# Fitting a helical minibinder to a DUF3572 protein

How does a small binder grip a surface that mixes oily side chains with charged ones? This site, on a DUF3572 domain-containing protein from Rhodospirillales, sets leucines and alanines among acidic and basic residues. Covering nonpolar surface generally helps binding, while burying an unpaired charge costs energy.

Target sequence: MTPESAETVALKALAFIAADSDELERLLARTGLTPETLRSQAGDPALLGGVLDFLLEQDDRLLAFCQDAGLAPEETTRARSRLPGGAGEMVLP

Starting binder, with 68 residues and two helices: MSKKEKKKRKKELKRLIKELKKKVAKNKLKIYEKFDKRGEGVKKADRIIDYIYEIIEALEDLAKELEN

Structure prediction before any mutation:
Amino acid sequence: MTPESAETVALKALAFIAADSDELERLLARTGLTPETLRSQAGDPALLGGVLDFLLEQDDRLLAFCQDAGLAPEETTRARSRLPGGAGEMVLP
Amino acid sequence: MSKKEKKKRKKELKRLIKELKKKVAKNKLKIYEKFDKRGEGVKKADRIIDYIYEIIEALEDLAKELEN
């Protein structure tokens, strides 16, 4: 299977989250996204990285997404690392 | 991005759009009922539904950029 681009993986994740109103509500609460931001920046790698961060915070959510998308969990982690903020840029004290 | 990658991403975007439209249509009433039971839910339900449609429109815009 050819690896999908990081942006495509993240767009799949956004659609997956949007299909569940509870999860969408949680994403919006965590990120503070507005409809204007979503519409103008859905292709922005920084926003897409944040969407993947949301999935990666909960193992059951990540696994459900991977099953829906036909992806291995490692493909999701790799996609995150290819987007801004994901390359392990900060190790907290 | 190659023509093959554009075609593949456009196909995936169209699939995601179709599925999300179907799911929001099926679940719209349930969303209103859930938020209504919580008292102040009607306006929040409206906002969630607006966000879902904005996501759909964003995906449609991205797919249109790939048609050429």

All structures and binding effects here are computed, and none is measured. Each round is compared with the baseline, the best design so far, and its swaps carry forward only if they improve on it. Swapped residues belong to the binder, and the residues they touch belong to the target.

## Round 1: R9N and Y51W

Problem: Arg9 hydrogen-bonds to Ser5 and Thr8 and pairs with Glu7. Tyr51 lies against Leu28, Pro35 and Leu38 and hydrogen-bonds to the Leu33 backbone. What do R9N and Y51W do?

Solution: Predicted affinity falls, and no reliable bound structure emerges. Asparagine lacks arginine's reach and charge, and tryptophan lacks the hydroxyl, so either could be responsible.

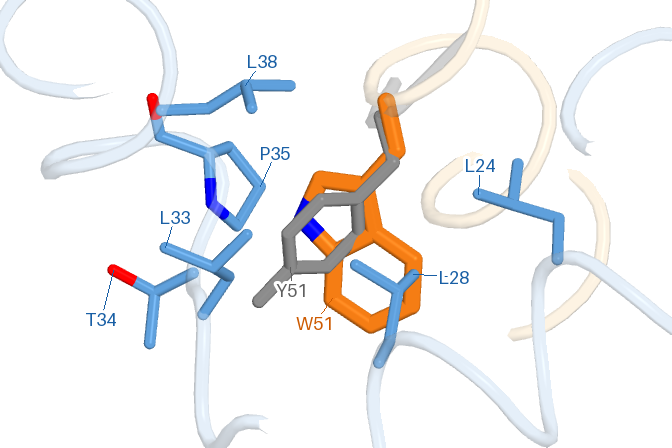
Y51W near target Leu28, Pro35 and Leu38, with the old side chain gray, the new one orange and target residues blue. These views use one predicted model apiece and draw its polar contacts as dashes; the text counts only contacts that most of the models share.

## Round 2: A58Q and L59E

Problem: On the second helix, Ala58 touches Arg39 and Leu59 touches Leu11. How do the polar swaps A58Q and L59E fare?

Solution: The modelled interaction gets much weaker, and the binder's placement becomes uncertain. Glutamine may crowd its site, or glutamate may bring charge against nonpolar Leu11.

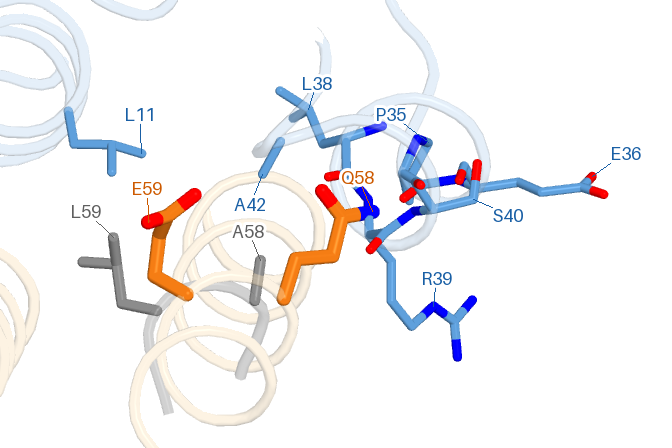
L59E and A58Q laid onto the earlier pose, near target Leu11 and Arg39.

## Round 3: I52F and L62Y

Problem: Ile52 meets Leu24, and Leu62 meets Leu11. What follows from adding rings with I52F and L62Y?

Solution: Predicted affinity decreases sharply. With no trustworthy pose, poor fit of one or both rings is only a guess.

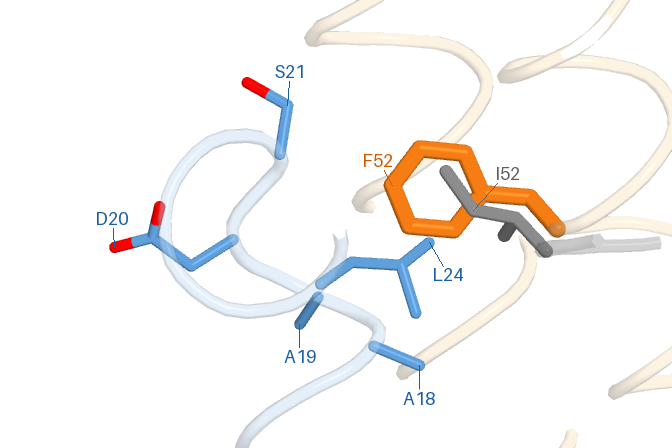
I52F beside target Ala18, Ser21 and Leu24.

## Round 4: L20N and R38K

Problem: On the first helix, Leu20 covers Ala18 and Ala19, and Arg38 forms a salt bridge with Glu25. What about L20N with R38K?

Solution: The pair is expected to reduce affinity greatly and yields no dependable pose. Lysine preserves the charge, which makes the lost nonpolar cover a plausible cause, though unproven.

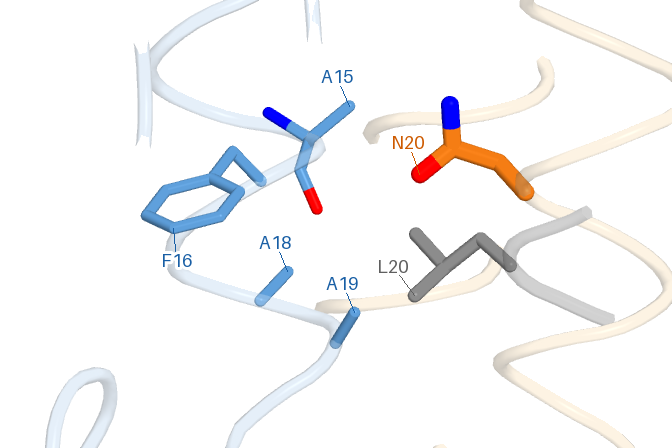
L20N beside target Ala18 and Ala19.

## Round 5: A58G

Problem: Ala58 rests against Arg39. What happens when A58G removes its methyl group?

Solution: Predicted affinity rises, and A58G enters the baseline. Gly58 only grazes Arg39 and Ala42, but binder Glu12 now reaches Thr8 and binder Leu16 reaches Leu11. Glycine usually destabilizes helices, yet here it may let the partners settle together better.

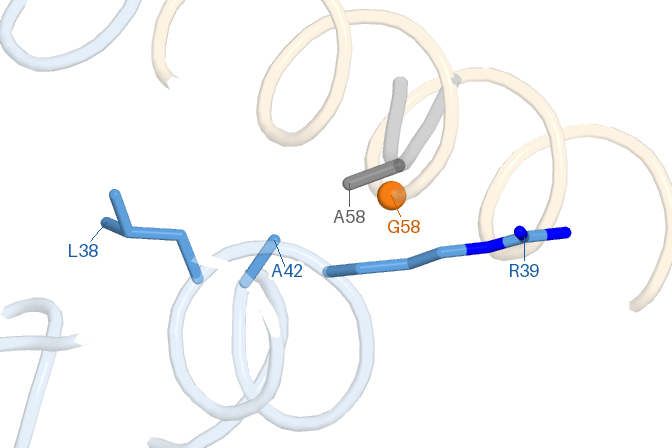
A58G near target Leu38, Arg39 and Ala42.

## Round 6: E12I and L62Y

Problem: Glu12 touches Thr8 and forms a salt bridge with Lys12, while Leu62 contacts Leu11 and Gly43. How do E12I and L62Y compare?

Solution: The modelled interaction gets stronger, and both swaps stay. Ile12 keeps Thr8 without the bridge, Tyr62 keeps both neighbors, and binder Arg9 gains Leu11. Added nonpolar contact may explain this. Tyr62 is evidently acceptable here, casting suspicion on I52F in round 3, although the baseline differs.

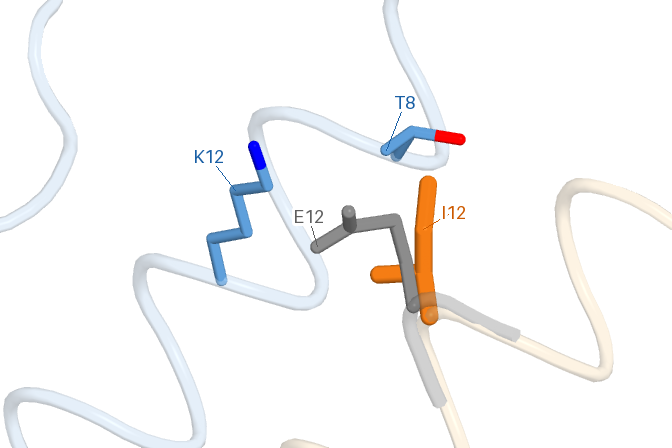
E12I beside target Thr8 and Lys12.

## Round 7: E54A and I55Q

Problem: Glu54 touches Pro35 and Arg39, and Ile55 sits among Leu14, Ala18, Leu24 and Leu38. What is the effect of E54A and I55Q?

Solution: Predicted affinity falls steeply. Ala54 retains both contacts, but Gln55 keeps only Leu14. A polar amide in this oily cluster is the likelier cause.

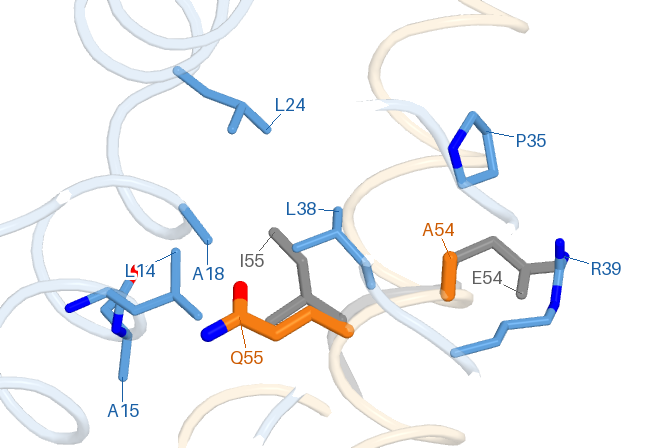
I55Q and E54A with target Leu14, Leu24, Pro35 and Leu38.

## Round 8: E40L

Problem: Glu40, in the binder's loop, lies near the similarly charged Glu25. Does E40L matter?

Solution: Predicted affinity is about the same, so Glu40 remains. Leu40 finds no lasting partner, and the repulsion it removes is probably minor.

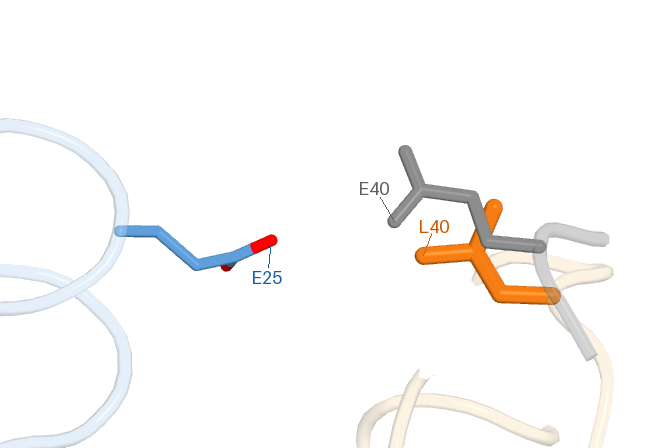
E40L near target Glu25.

## Round 9: D61E and N68D

Problem: Asp61 forms a salt bridge with Arg39, and terminal Asn68 has no stable contact. What do D61E and N68D change?

Solution: The modelled interaction holds roughly steady. Glu61 merely brushes Arg39 and Asp68 stays free, suggesting that this bridge contributes little.

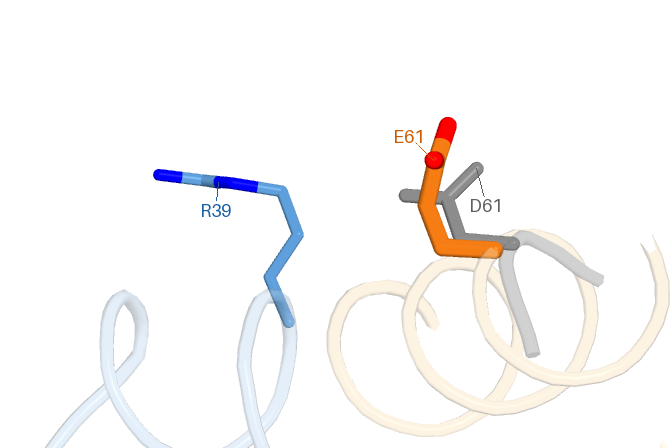
D61E beside target Arg39.

## Round 10: L16Y

Problem: Leu16 nestles against Leu11, Lys12 and Ala15. How does the larger side chain of L16Y fare?

Solution: It is inferior by the score. Tyr16 keeps Lys12 and Ala15 but loses Leu11, and binder Asp61 loses its bridge to Arg39. The ring probably fits less snugly than branched leucine.

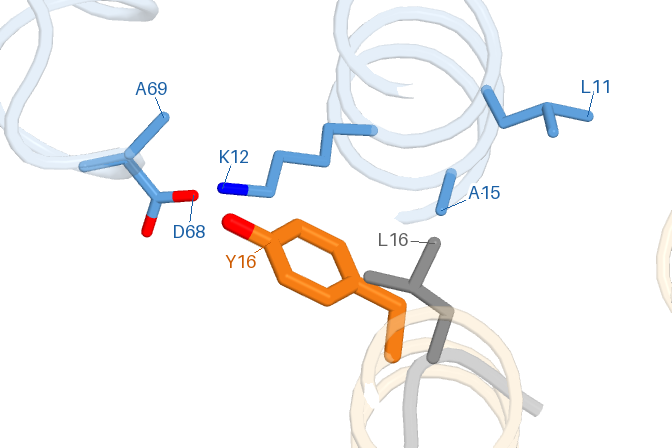
L16Y with target Leu11, Lys12 and Ala15.

## Round 11: R15N

Problem: Arg15 sits close to another positive residue, Lys12. What comes of neutralizing it with R15N?

Solution: Predicted affinity barely moves, and Arg15 stays. Asn15 makes no persistent contact. Water may already screen the two charges.

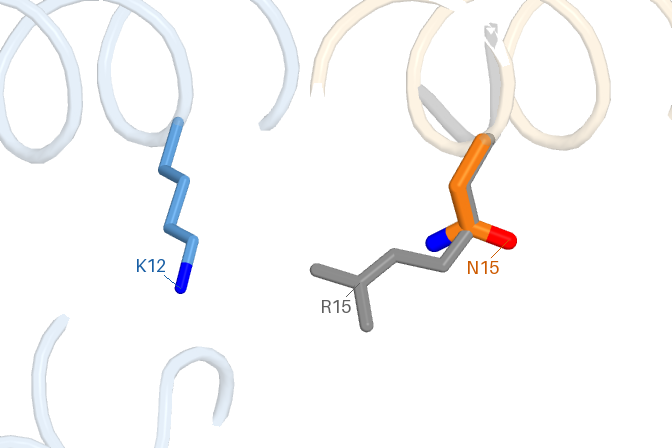
R15N near target Lys12.

## Round 12: L16D and R38Q

Problem: Leu16 contacts Leu11, Lys12 and Ala15, while Arg38 now bridges Asp22 and Glu25. What results from L16D and R38Q?

Solution: The modelled interaction gets far weaker. Asp16 scarcely reaches Lys12, Gln38 loses both bridges, and binder Arg9 leaves Leu11. Lost packing and lost charge pairing could both contribute.

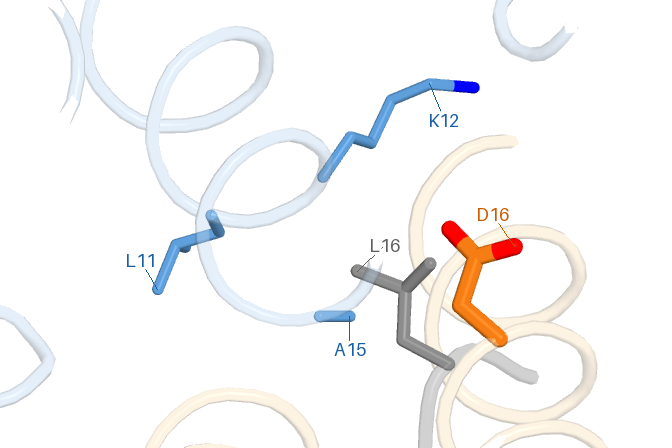
L16D with target Leu11, Lys12 and Ala15.

## Round 13: K8R and I12L

Problem: Lys8 grazes Thr2, and Ile12 touches Thr8. Do the conservative swaps K8R and I12L register?

Solution: Predicted affinity is essentially unchanged. Arg8 has no steady partner, while Leu12 touches Thr8 and Lys12. Either branched side chain seems adequate at binder position 12.

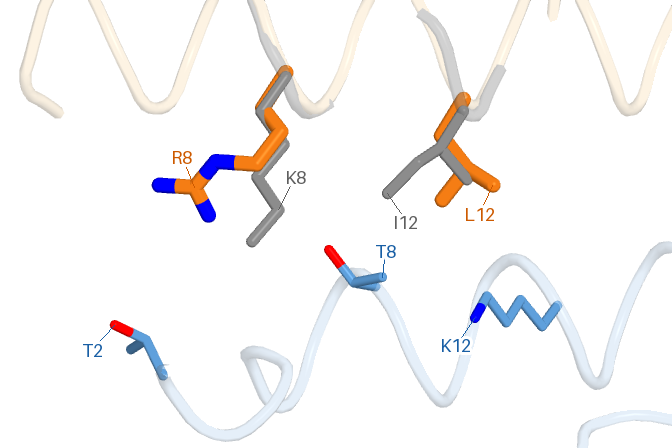
I12L and K8R near target Thr2, Thr8 and Lys12.

## Round 14: K23Y

Problem: Lys23 makes only glancing contact with Ala19. What does K23Y bring?

Solution: The variant is level by the score and is set aside. Tyr23 leans on Ala19 and hydrogen-bonds to the Ser21 backbone, while binder Ile55 loses Leu24. Gains and losses may cancel.

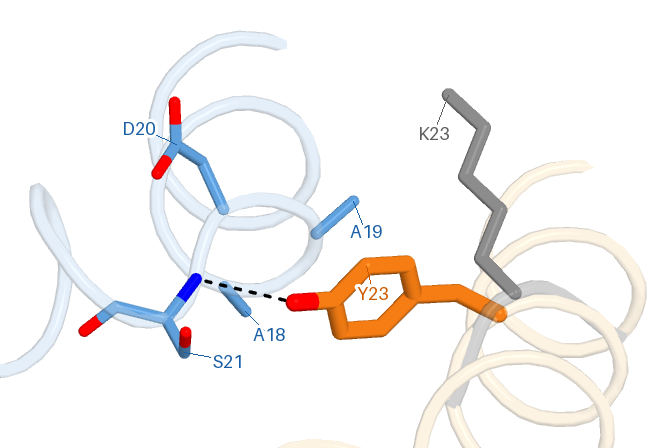
K23Y beside target Ala19 and Ser21.

## Round 15: L20Y and Y62I

Problem: Leu20 lies over Ala18 and Ala19, and Tyr62 over Leu11 and Gly43. What if L20Y adds one ring while Y62I removes another?

Solution: Predicted affinity decreases greatly, with no credible bound arrangement. Tyrosine may be too bulky against the alanines, or isoleucine may cover its patch poorly.

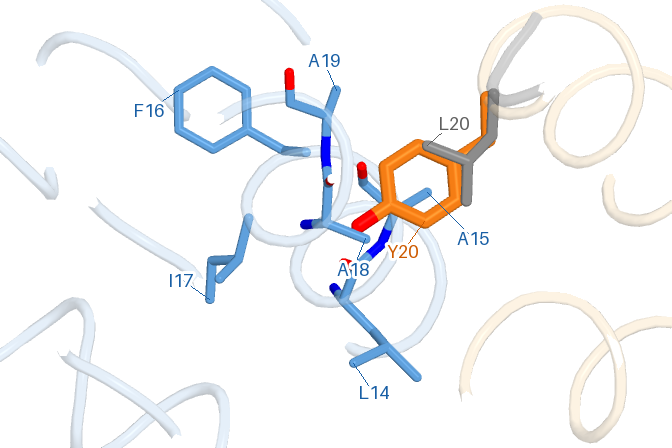
L20Y laid onto the earlier pose, near target Ala15, Ala18 and Ala19.

## Round 16: K8N and L13Y

Problem: Lys8 brushes Thr2, and Leu13 now contacts Leu11. How do K8N and L13Y perform?

Solution: They are far inferior by the score. Asn8 is unengaged and Tyr13 still touches Leu11, but binder Arg9 loses Leu11 and binder Leu16 loses Ala15. The ring may push the first helix out of place.

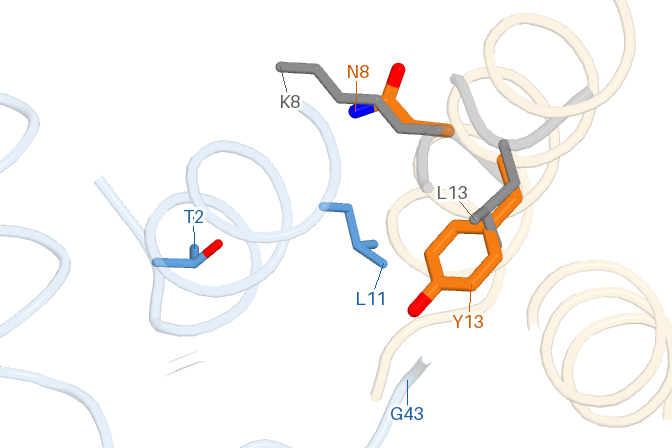
L13Y and K8N near target Thr2, Leu11 and Gly43.

## Round 17: E57M and L59F

Problem: Glu57 lies along Arg39 and pairs with its charge. Leu59 now only skims Leu11, Leu14 and Ala42. What do E57M and L59F do?

Solution: Predicted affinity increases, and both join the baseline. Met57 still touches Arg39, without a bridge. Phe59 presses on Leu11, Leu14, Ala15 and Ala42, apparently filling space that leucine leaves open.

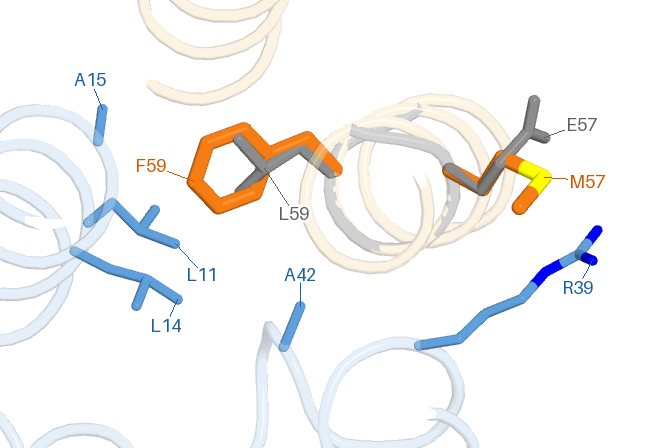
L59F and E57M with target Leu11, Leu14, Ala15 and Arg39.

## Round 18: E54Q and M57E

Problem: Glu54 touches Pro35, and Met57 touches Arg39. What happens with E54Q and the reversal M57E?

Solution: The modelled interaction stays much the same, so neither is kept. Gln54 holds Pro35, and Glu57 restores the salt bridge. This points to Phe59 as the main gain in round 17, though E54Q blurs the comparison.

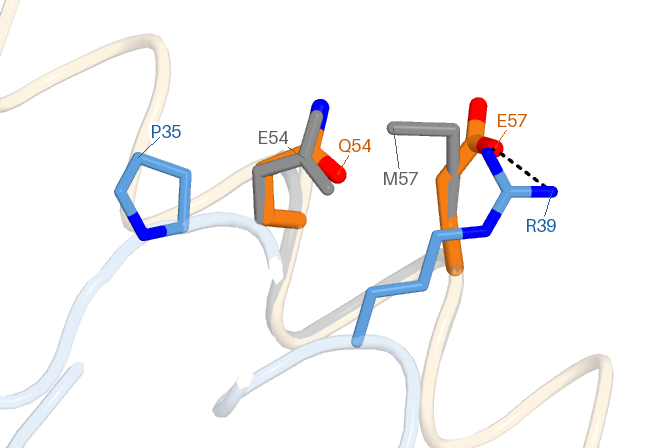
E54Q and M57E beside target Pro35 and Arg39.

## Round 19: I17A, Y51D and E54L

Problem: Ile17 has no regular target contact, Tyr51 spans Leu28, Thr34, Pro35 and Leu38, and Glu54 touches Pro35. What follows from I17A, Y51D and E54L?

Solution: The trio is expected to enhance affinity and is kept. Ala17 remains unengaged, Asp51 touches only Pro35, and Leu54 contacts Pro35 and Arg39. Binder Ile55 regains Leu24 as binder Ile52 loses it. Leucine's packing may help, but the contacts do not explain why losing tyrosine is tolerated, and no swap is isolated.

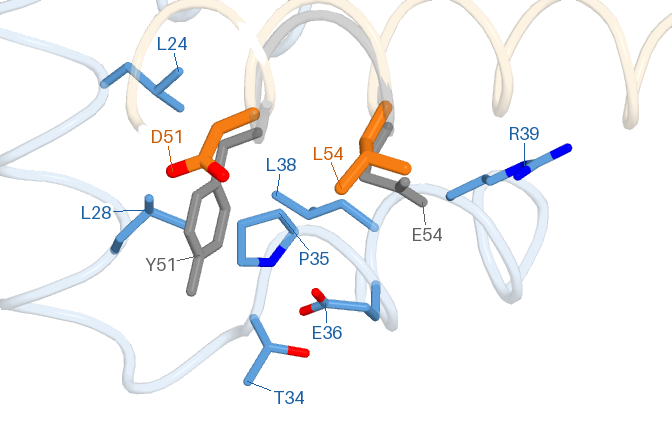
Y51D and E54L with target Leu28, Pro35, Leu38 and Arg39.

## What this target wants

The best design comes from round 19 and carries E12I, I17A, Y51D, E54L, E57M, A58G, L59F and L62Y. Its predicted affinity is far above the starting design's, and its interface is modelled with confidence.

Final binder: MSKKEKKKRKKILKRLAKELKKKVAKNKLKIYEKFDKRGEGVKKADRIIDDIYLIIMGFEDYAKELEN

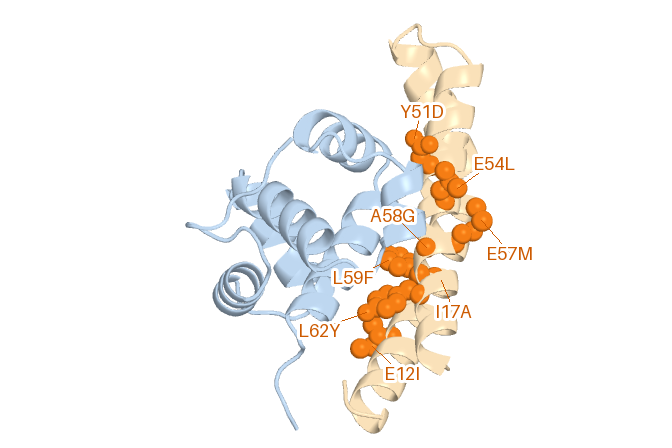
The final complex, with the target pale blue, the binder pale orange and side chains changed from the start as orange spheres.

The predictions favor a closely fitted nonpolar core. Binder Leu13, Leu16, Phe59 and Tyr62 surround target Leu11, binder Leu20 covers target Ala18 and Ala19, and binder Ile55 fills the cluster around target Leu14, Leu24 and Leu38. On the binder, branched aliphatic side chains suit positions 12, 13, 16, 20 and 55, rings suit 59 and 62, and glycine is preferred to alanine at 58.

At the rim, binder Arg9 pairs with target Glu7, and binder Lys34 and Arg38 engage the acidic patch of target Asp22 and Glu25. These seem worth keeping, though none is tested alone. Bridges to target Arg39 look optional, and removing like-charge neighbors brings no predicted gain.

The predictions discourage polar swaps at binder positions 16, 20, 55 and 59, and rings at 13, 16, 20 and 52. Of these warnings, only the one against Tyr16 rests on a single swap, so the others are inferences from paired changes.